The starting design is a 66-residue minibinder that lays two helices against a helical surface of its target, a DUF1024 family protein from Staphylococcus.

Target sequence: MENVRKEVVNKGKALVDVAHYGGELKGYRKVIDLICSKMDDAQDETYGILGDLLDLVSDNYNQVNILEEKANKQLNDILDKKITSSDECLATESDNA

Starting design: RRRRRRAEALRRIFLTAVAQGQADERFVERLLRHMKPRQLREVERQARAAGNEEAVRLVRRFRRRL

Backbone model:
Amino acid sequence: MENVRKEVVNKGKALVDVAHYGGELKGYRKVIDLICSKMDDAQDETYGILGDLLDLVSDNYNQVNILEEKANKQLNDILDKKITSSDECLATESDNA
Amino acid sequence: RRRRRRAEALRRIFLTAVAQGQADERFVERLLRHMKPRQLREVERQARAAGNEEAVRLVRRFRRRL
């Protein structure tokens, strides 16, 4: 009972983290898309300034992406453990019941 | 040197977005437009190595339009 409750809480936290970082990544992609769009029309110094901004935003995107990947891995590990635990439980009961 | 780091960052963003099913075709084309031919080849190579056929398709389509 308590182990199941802890697993549900851990799954919920992992899911919230995935959604949170996913939302941040989506926001960064919109900003990156806008910068790239403006760079298409830019020349000389303006292109360089927009490029510098793109570099900064891209670095932030990649940092958040690392966190999102970590959260997704945690979520997948919990889901895989739940499936494996169910199979193991069935096999054990069959042997000894 | 900044341009190489920029291209590497954009490559990671492209490959990651496609892998997560978040790659709008217009967004992808805008990213790839800011990469040089050598950089686009590297993106395609990495996409193929990762088994990301959608990313390979998108890069090939863009390169054919050059």
């Amino acid at each position: 009972m308590e182990n199941v409750r802890k697993e549900v809480v851990n799954k919920g936290k992992a899911l919230v983290d995935v959604a949170h970082y996913g939302g941040e990544l989506k926001g960064y992609r919109k900003v990156i898309d806008l910068i790239c769009s403006k760079m298409d029309d830019a020349q000389d110094e303006t292109y360089g300034i927009l490029g510098d901004l793109l570099d900064l935003v891209s670095d932030n995107y990649n940092q958040v992406n690392i966190l999102e990947e970590k959260a997704n891995k945690q979520l997948n590990d919990i889901l895989d453990k739940k499936i494996t635990s169910s199979d193991e439980c069935l096999a054990t009961e069959s042997d000894n019941a | 040197r900044r341009r190489r780091r920029r291209a590497e960052a954009l490559r990671r963003i492209f490959l990651t977005a496609v892998a997560q099913g978040q790659a709008d075709e217009r967004f992808v084309e805008r990213l790839l437009r800011h990469m040089k031919p050598r950089q686009l080849r590297e993106v395609e190579r990495q996409a193929r190595a990762a088994g990301n056929e959608e990313a390979v398709r998108l890069v090939r389509r863009f390169r054919r339009r050059l």

On the binder's first helix, R2 and R6 form salt bridges with target D52 and D55. L10 rests on target L54, I13 lies against target S58 and Y61, and Q20 hydrogen-bonds to target N65. On the second helix, F27 covers target R29 and I32, while R30 and R33 pair with target D33 and D40. Binder H34 sits against target C36 and M39, hydrogen-bonding to D40 and the C36 backbone.

All structures and binding effects here are computed, not measured, and may be mistaken. Each design makes substitutions in the incumbent, the best binder so far, and is compared with it.

## Design 1: Q22S and L31E

If the binder carries Q22S and L31E, does its predicted binding get stronger?

Result: No, it weakens sharply. In the incumbent, loop residue Q22 only grazes target R29, and L31 grazes target I32 and C36. The variant cannot be placed reliably. Such light contacts do not explain the loss, and this design cannot separate the two substitutions.

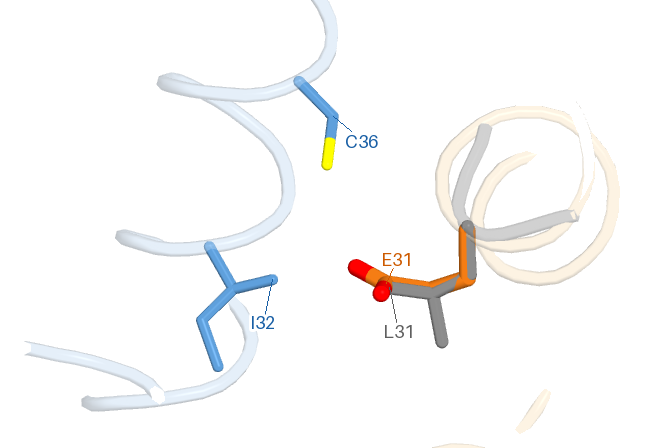
L31E near target I32 and C36, overlaid on the incumbent's pose, with the old side chain gray, the new one orange and target residues blue. In every panel, a dashed line is a polar contact in that particular model; the description keeps to bonds found in a majority of the models.

## Design 2: F27L

Good or bad for predicted binding: F27L?

Result: Bad. F27 lies against target R29 and I32, whereas the leucine variant has no dependable pose. Leucine is also hydrophobic, but probably cannot replace the ring's broad, flat face.

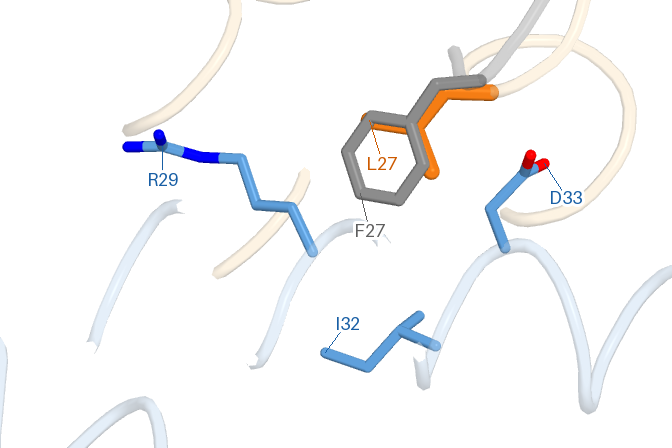
F27L beside target R29, I32 and D33.

## Design 3: R30E

Is the target expected to be bound less tightly after R30E?

Result: Yes, less tightly. R30 touches target D33 and S37 and forms a salt bridge with D33. The variant's position is uncertain, but glutamate cannot make that bridge and presumably repels the aspartate.

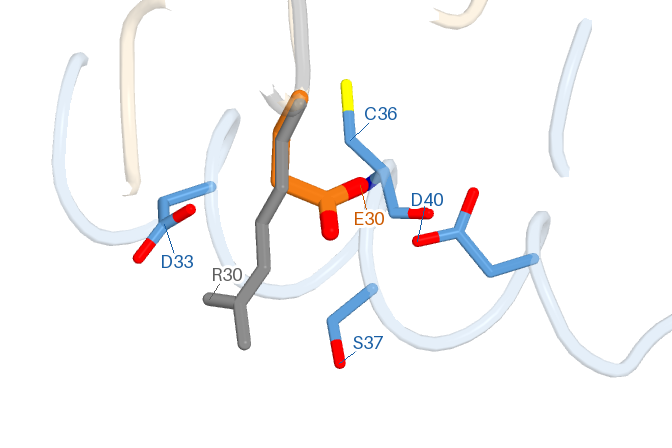
R30E overlaid on the incumbent's pose, with target D33, C36, S37 and D40.

## Design 4: L10W

How would you characterise the impact of L10W on the modelled bound state?

Result: Its stability is essentially unaltered. Tryptophan keeps leucine's contact with target L54 and also reaches C36 and M39, with small contact shifts at binder R6 and I13. There seems to be room for bulk, but the extra contacts bring no clear gain, so L10 stays.

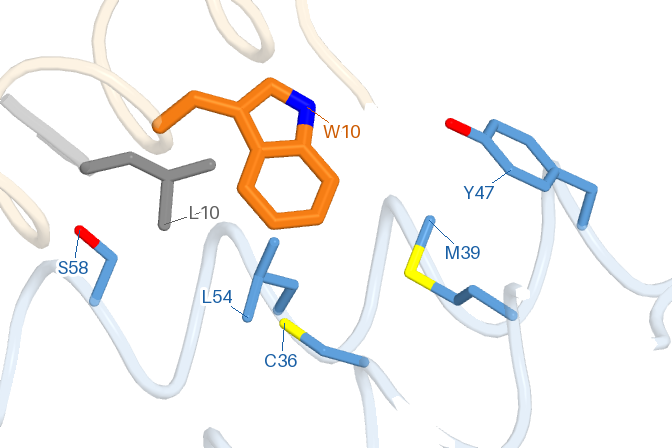
L10W among target C36, M39, Y47, L54 and S58.

## Design 5: I13G

With I13G, is predicted binding tightened or loosened?

Result: Loosened, by the look of it. I13 rests on target S58 and Y61, and with glycine no clear arrangement emerges. Removing the side chain probably leaves a gap, and glycine also tends to destabilise helices.

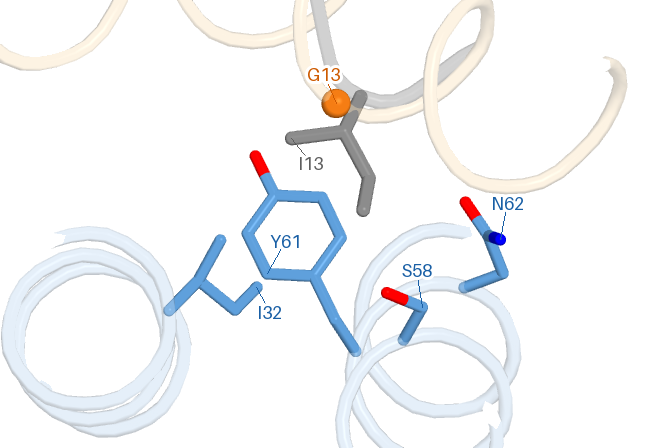
I13G overlaid on the incumbent's pose, with target I32, S58, Y61 and N62.

## Design 6: I13A

Would you expect I13A to help this binder engage the target?

Result: No, it should hinder engagement. Again the pose is unresolved. Alanine suits helices, so the likelier problem shared with glycine is too little side chain against target S58 and Y61.

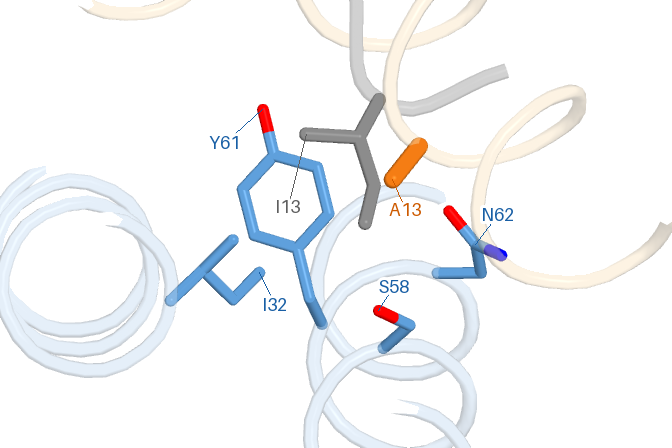
I13A near target I32, S58, Y61 and N62.

## Design 7: R6N and R33H

Does the binder's predicted grip get stronger with R6N and R33H?

Result: No, it stays about the same. N6 still touches target G51 but gives up L54 and the D55 salt bridge. H33 only brushes target D40, arginine's former partner. New contacts elsewhere, with target I32, C36 and Y61, may compensate, or the two bridges may contribute little. The starting design remains the incumbent.

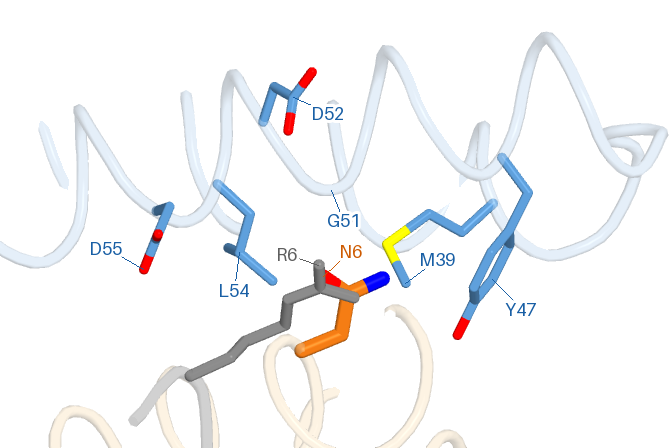
R6N with target G51, D52, L54 and D55 among the surrounding residues.

## Design 8: F27Y

Is F27Y good or bad for computed binding?

Result: Bad. Tyrosine keeps the ring that meets target R29 and I32, yet the complex is no longer modelled with confidence. The added hydroxyl may be too polar or too bulky for this spot.

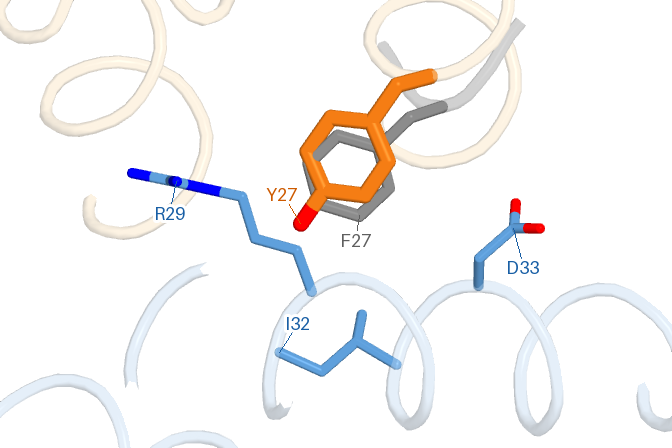
F27Y next to target R29, I32 and D33.

## Design 9: R30N and R33Y

Does the binder hold the target less tightly after R30N and R33Y?

Result: Yes, less tightly, by prediction. Neither neutral side chain can keep the salt bridges to target D33 and D40, and no trustworthy pose is found. Given designs 3 and 7, losing R30 is the likelier cause, though neither substitution is isolated.

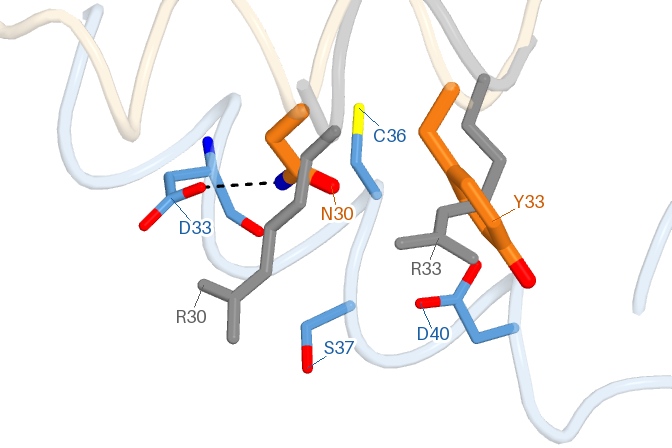
R30N and R33Y facing target D33, C36, S37 and D40.

## Design 10: R2L and R30L

What impact do R2L and R30L have on the bound state?

Result: It is predicted to be destabilised. The arginines pair with target D52 and D33, whereas leucines offer these acids no partner, and the variant's placement is unclear. This fits a need for R30, although R2L may contribute.

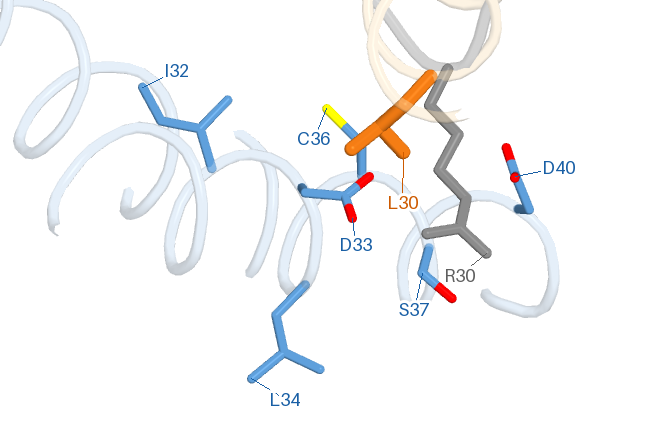
R30L overlaid on the incumbent's pose, near target D33, C36 and S37.

## Design 11: F27I

Does F27I tighten or loosen binding?

Result: It loosens it, going by the prediction. No reliable pose shows isoleucine taking over the contacts with target R29 and I32. With leucine and tyrosine also falling short, the site seems to prefer an unadorned aromatic ring.

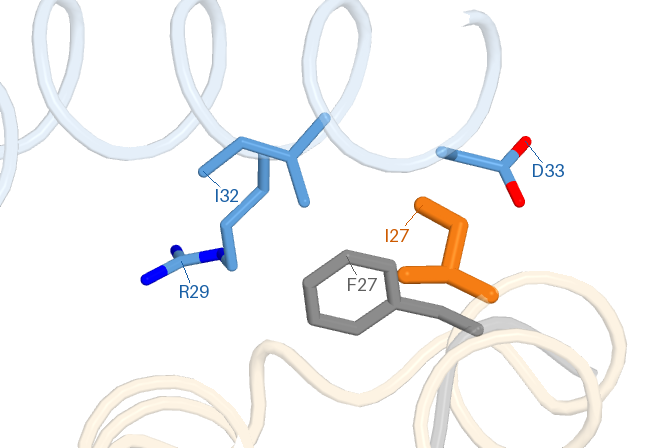
F27I alongside target R29, I32 and D33.

## Design 12: L31E

Should L31E, on its own, help the binder engage the target?

Result: No, it is expected to hinder engagement severely. The pose is again uncertain, and this substitution alone could account for design 1. Since L31 hardly meets target I32 and C36, its role may be to support the binder's fold, or glutamate may bury a charge at the interface.

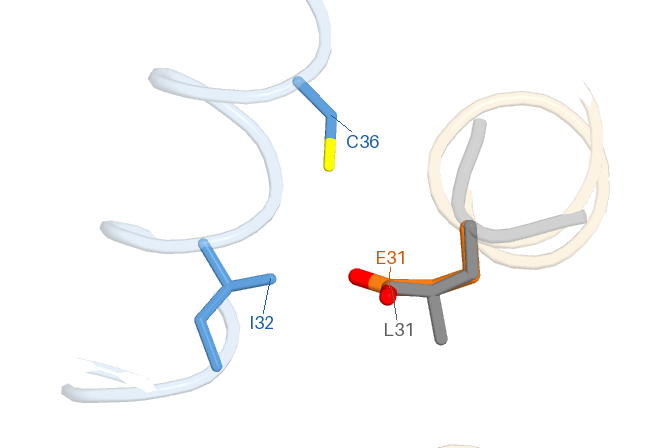
L31E overlaid on the incumbent's pose, beside target I32 and C36.

## Design 13: R30Y and R33Y

If the binder carries R30Y and R33Y, is stronger binding predicted?

Result: No, weaker. Tyrosines are large and can hydrogen-bond, but lack the charge that pairs with target D33 and D40. The model settles on no convincing pose, as with each earlier replacement of R30.

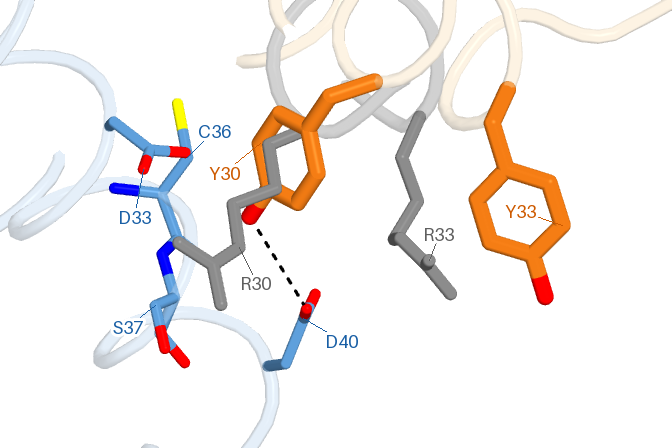
R30Y and R33Y opposite target D33, C36, S37 and D40.

## Design 14: I13V and A19R

Good or bad for predicted binding: I13V with A19R?

Result: Good. V13 keeps target Y61 and trades S58 for R29 and I32, apparently retaining bulk that glycine and alanine lack. A19 has no steady partner, but R19 forms a salt bridge with target E68. Binder R5 also pairs with target D59 and binder T16 engages target Y61 and N65, while a few other contacts lapse. Neither substitution can be credited alone, and both pass into the new incumbent.

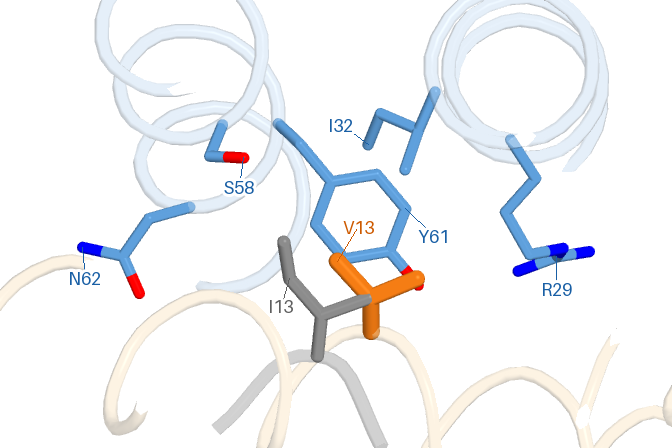
I13V among target R29, I32, S58, Y61 and N62.

## Design 15: H34F

Will the target be held less tightly after H34F?

Result: No, the prediction is much tighter binding. Phenylalanine keeps histidine's contacts with target C36 and M39 and adds L54. A nonpolar ring probably suits this hydrophobic patch better than a polar one. The first helix gains backbone hydrogen bonds to target N62 while losing contacts with target R29. H34F joins the incumbent.

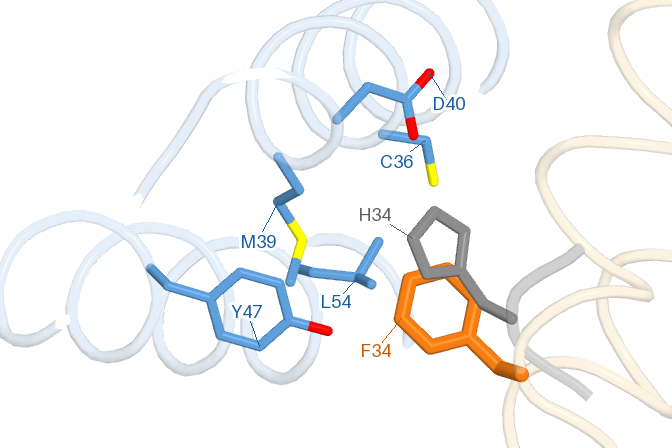
H34F with target C36, M39, D40, Y47 and L54.

## Design 16: R12A and D24N

How do R12A and D24N affect the modelled bound state?

Result: They destabilise it. Position 12 only skims the target near N62, before and after. Loop residue D24, however, forms a salt bridge with target R29, while N24 has no steady contact. The first helix regains contacts with target R29 but loses some with S58, N62 and N65. The lost bridge is a plausible cause, though untested alone.

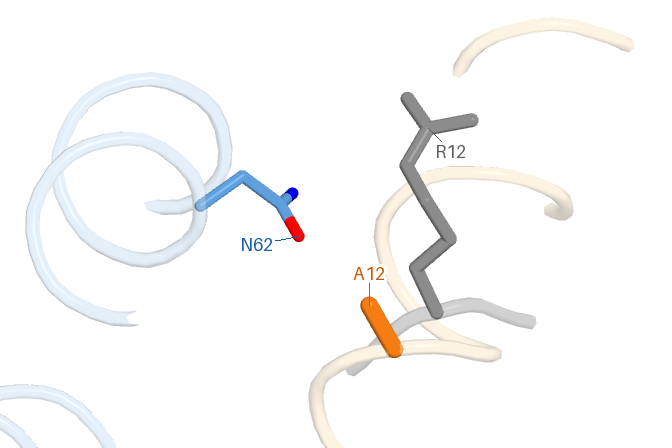
R12A beside target N62.

## Design 17: R19D

With R19D, does binding become tighter or looser?

Result: Looser, as modelled. R19 hydrogen-bonds to target N65 and pairs with E68, while aspartate finds no lasting partner. Neighbouring contacts with target L25, Y61 and N62 also go. A short, negative side chain seems ill suited to this acidic patch.

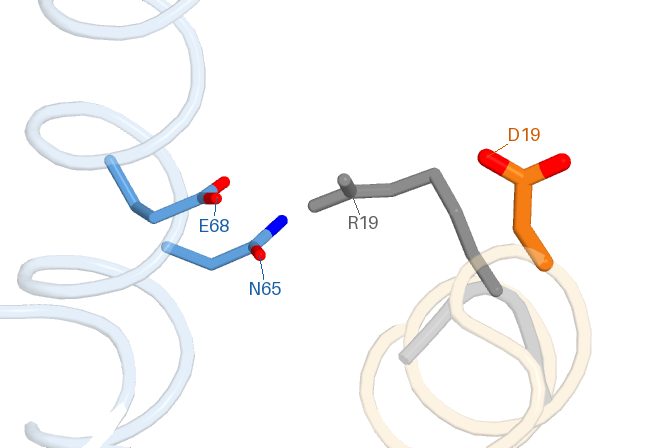
R19D near target N65 and E68.

## Design 18: Q20R

Would you expect Q20R to help the binder engage its target?

Result: Yes, it should help. Like Q20 in the incumbent, arginine lies against target L25, and it adds a salt bridge with target E68. Its long chain appears to preserve packing while delivering a complementary charge. Q20R is kept.

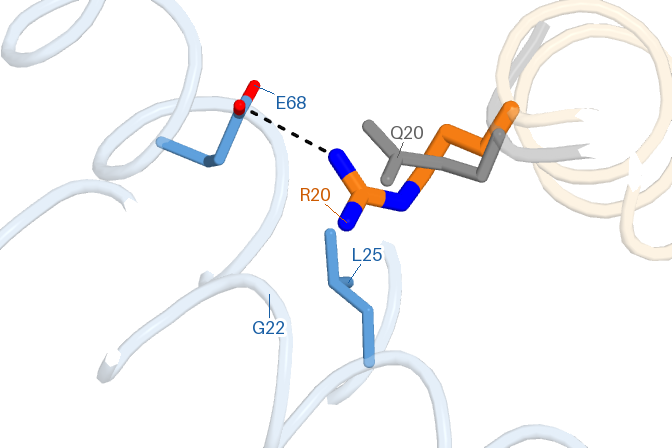
Q20R with target G22, L25 and E68.

## What this target wants

Design 18 is the best overall, carrying I13V, A19R, Q20R and H34F. Its modelled interface is confident, and its predicted binding is far stronger than that of the starting design.

Final design: RRRRRRAEALRRVFLTAVRRGQADERFVERLLRFMKPRQLREVERQARAAGNEEAVRLVRRFRRRL

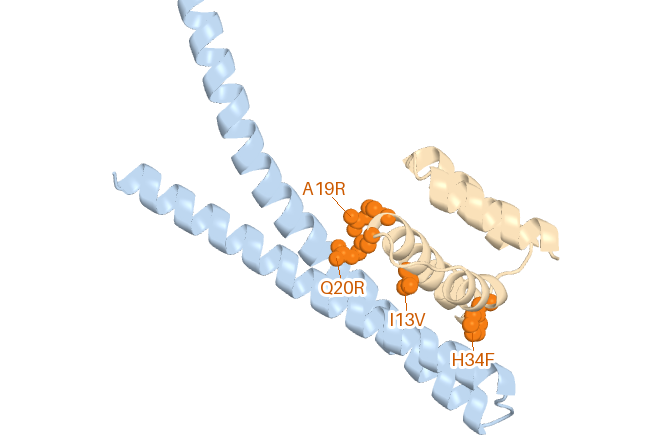
The final complex, with the target pale blue, the binder pale orange and side chains that differ from the start as orange spheres.

The predictions favor a hydrophobic centre bordered by complementary charges. They favor phenylalanine at binder position 34, against target C36, M39 and L54, and at 27, against target R29 and I32. Position 13 suits a branched hydrophobic residue near target Y61, position 10 accepts leucine or tryptophan, and 31 is best left as leucine.

Around that centre, they favor arginine at 30 for target D33 and at 19 and 20 for the acidic patch around target E68. Binder D24 is probably worth keeping opposite target R29, while the salt bridges from binder R6 and R33 look more negotiable.

The predictions disfavor acids at binder positions 19, 30 and 31, glycine or alanine at 13, and even the conservative replacements tried at 27.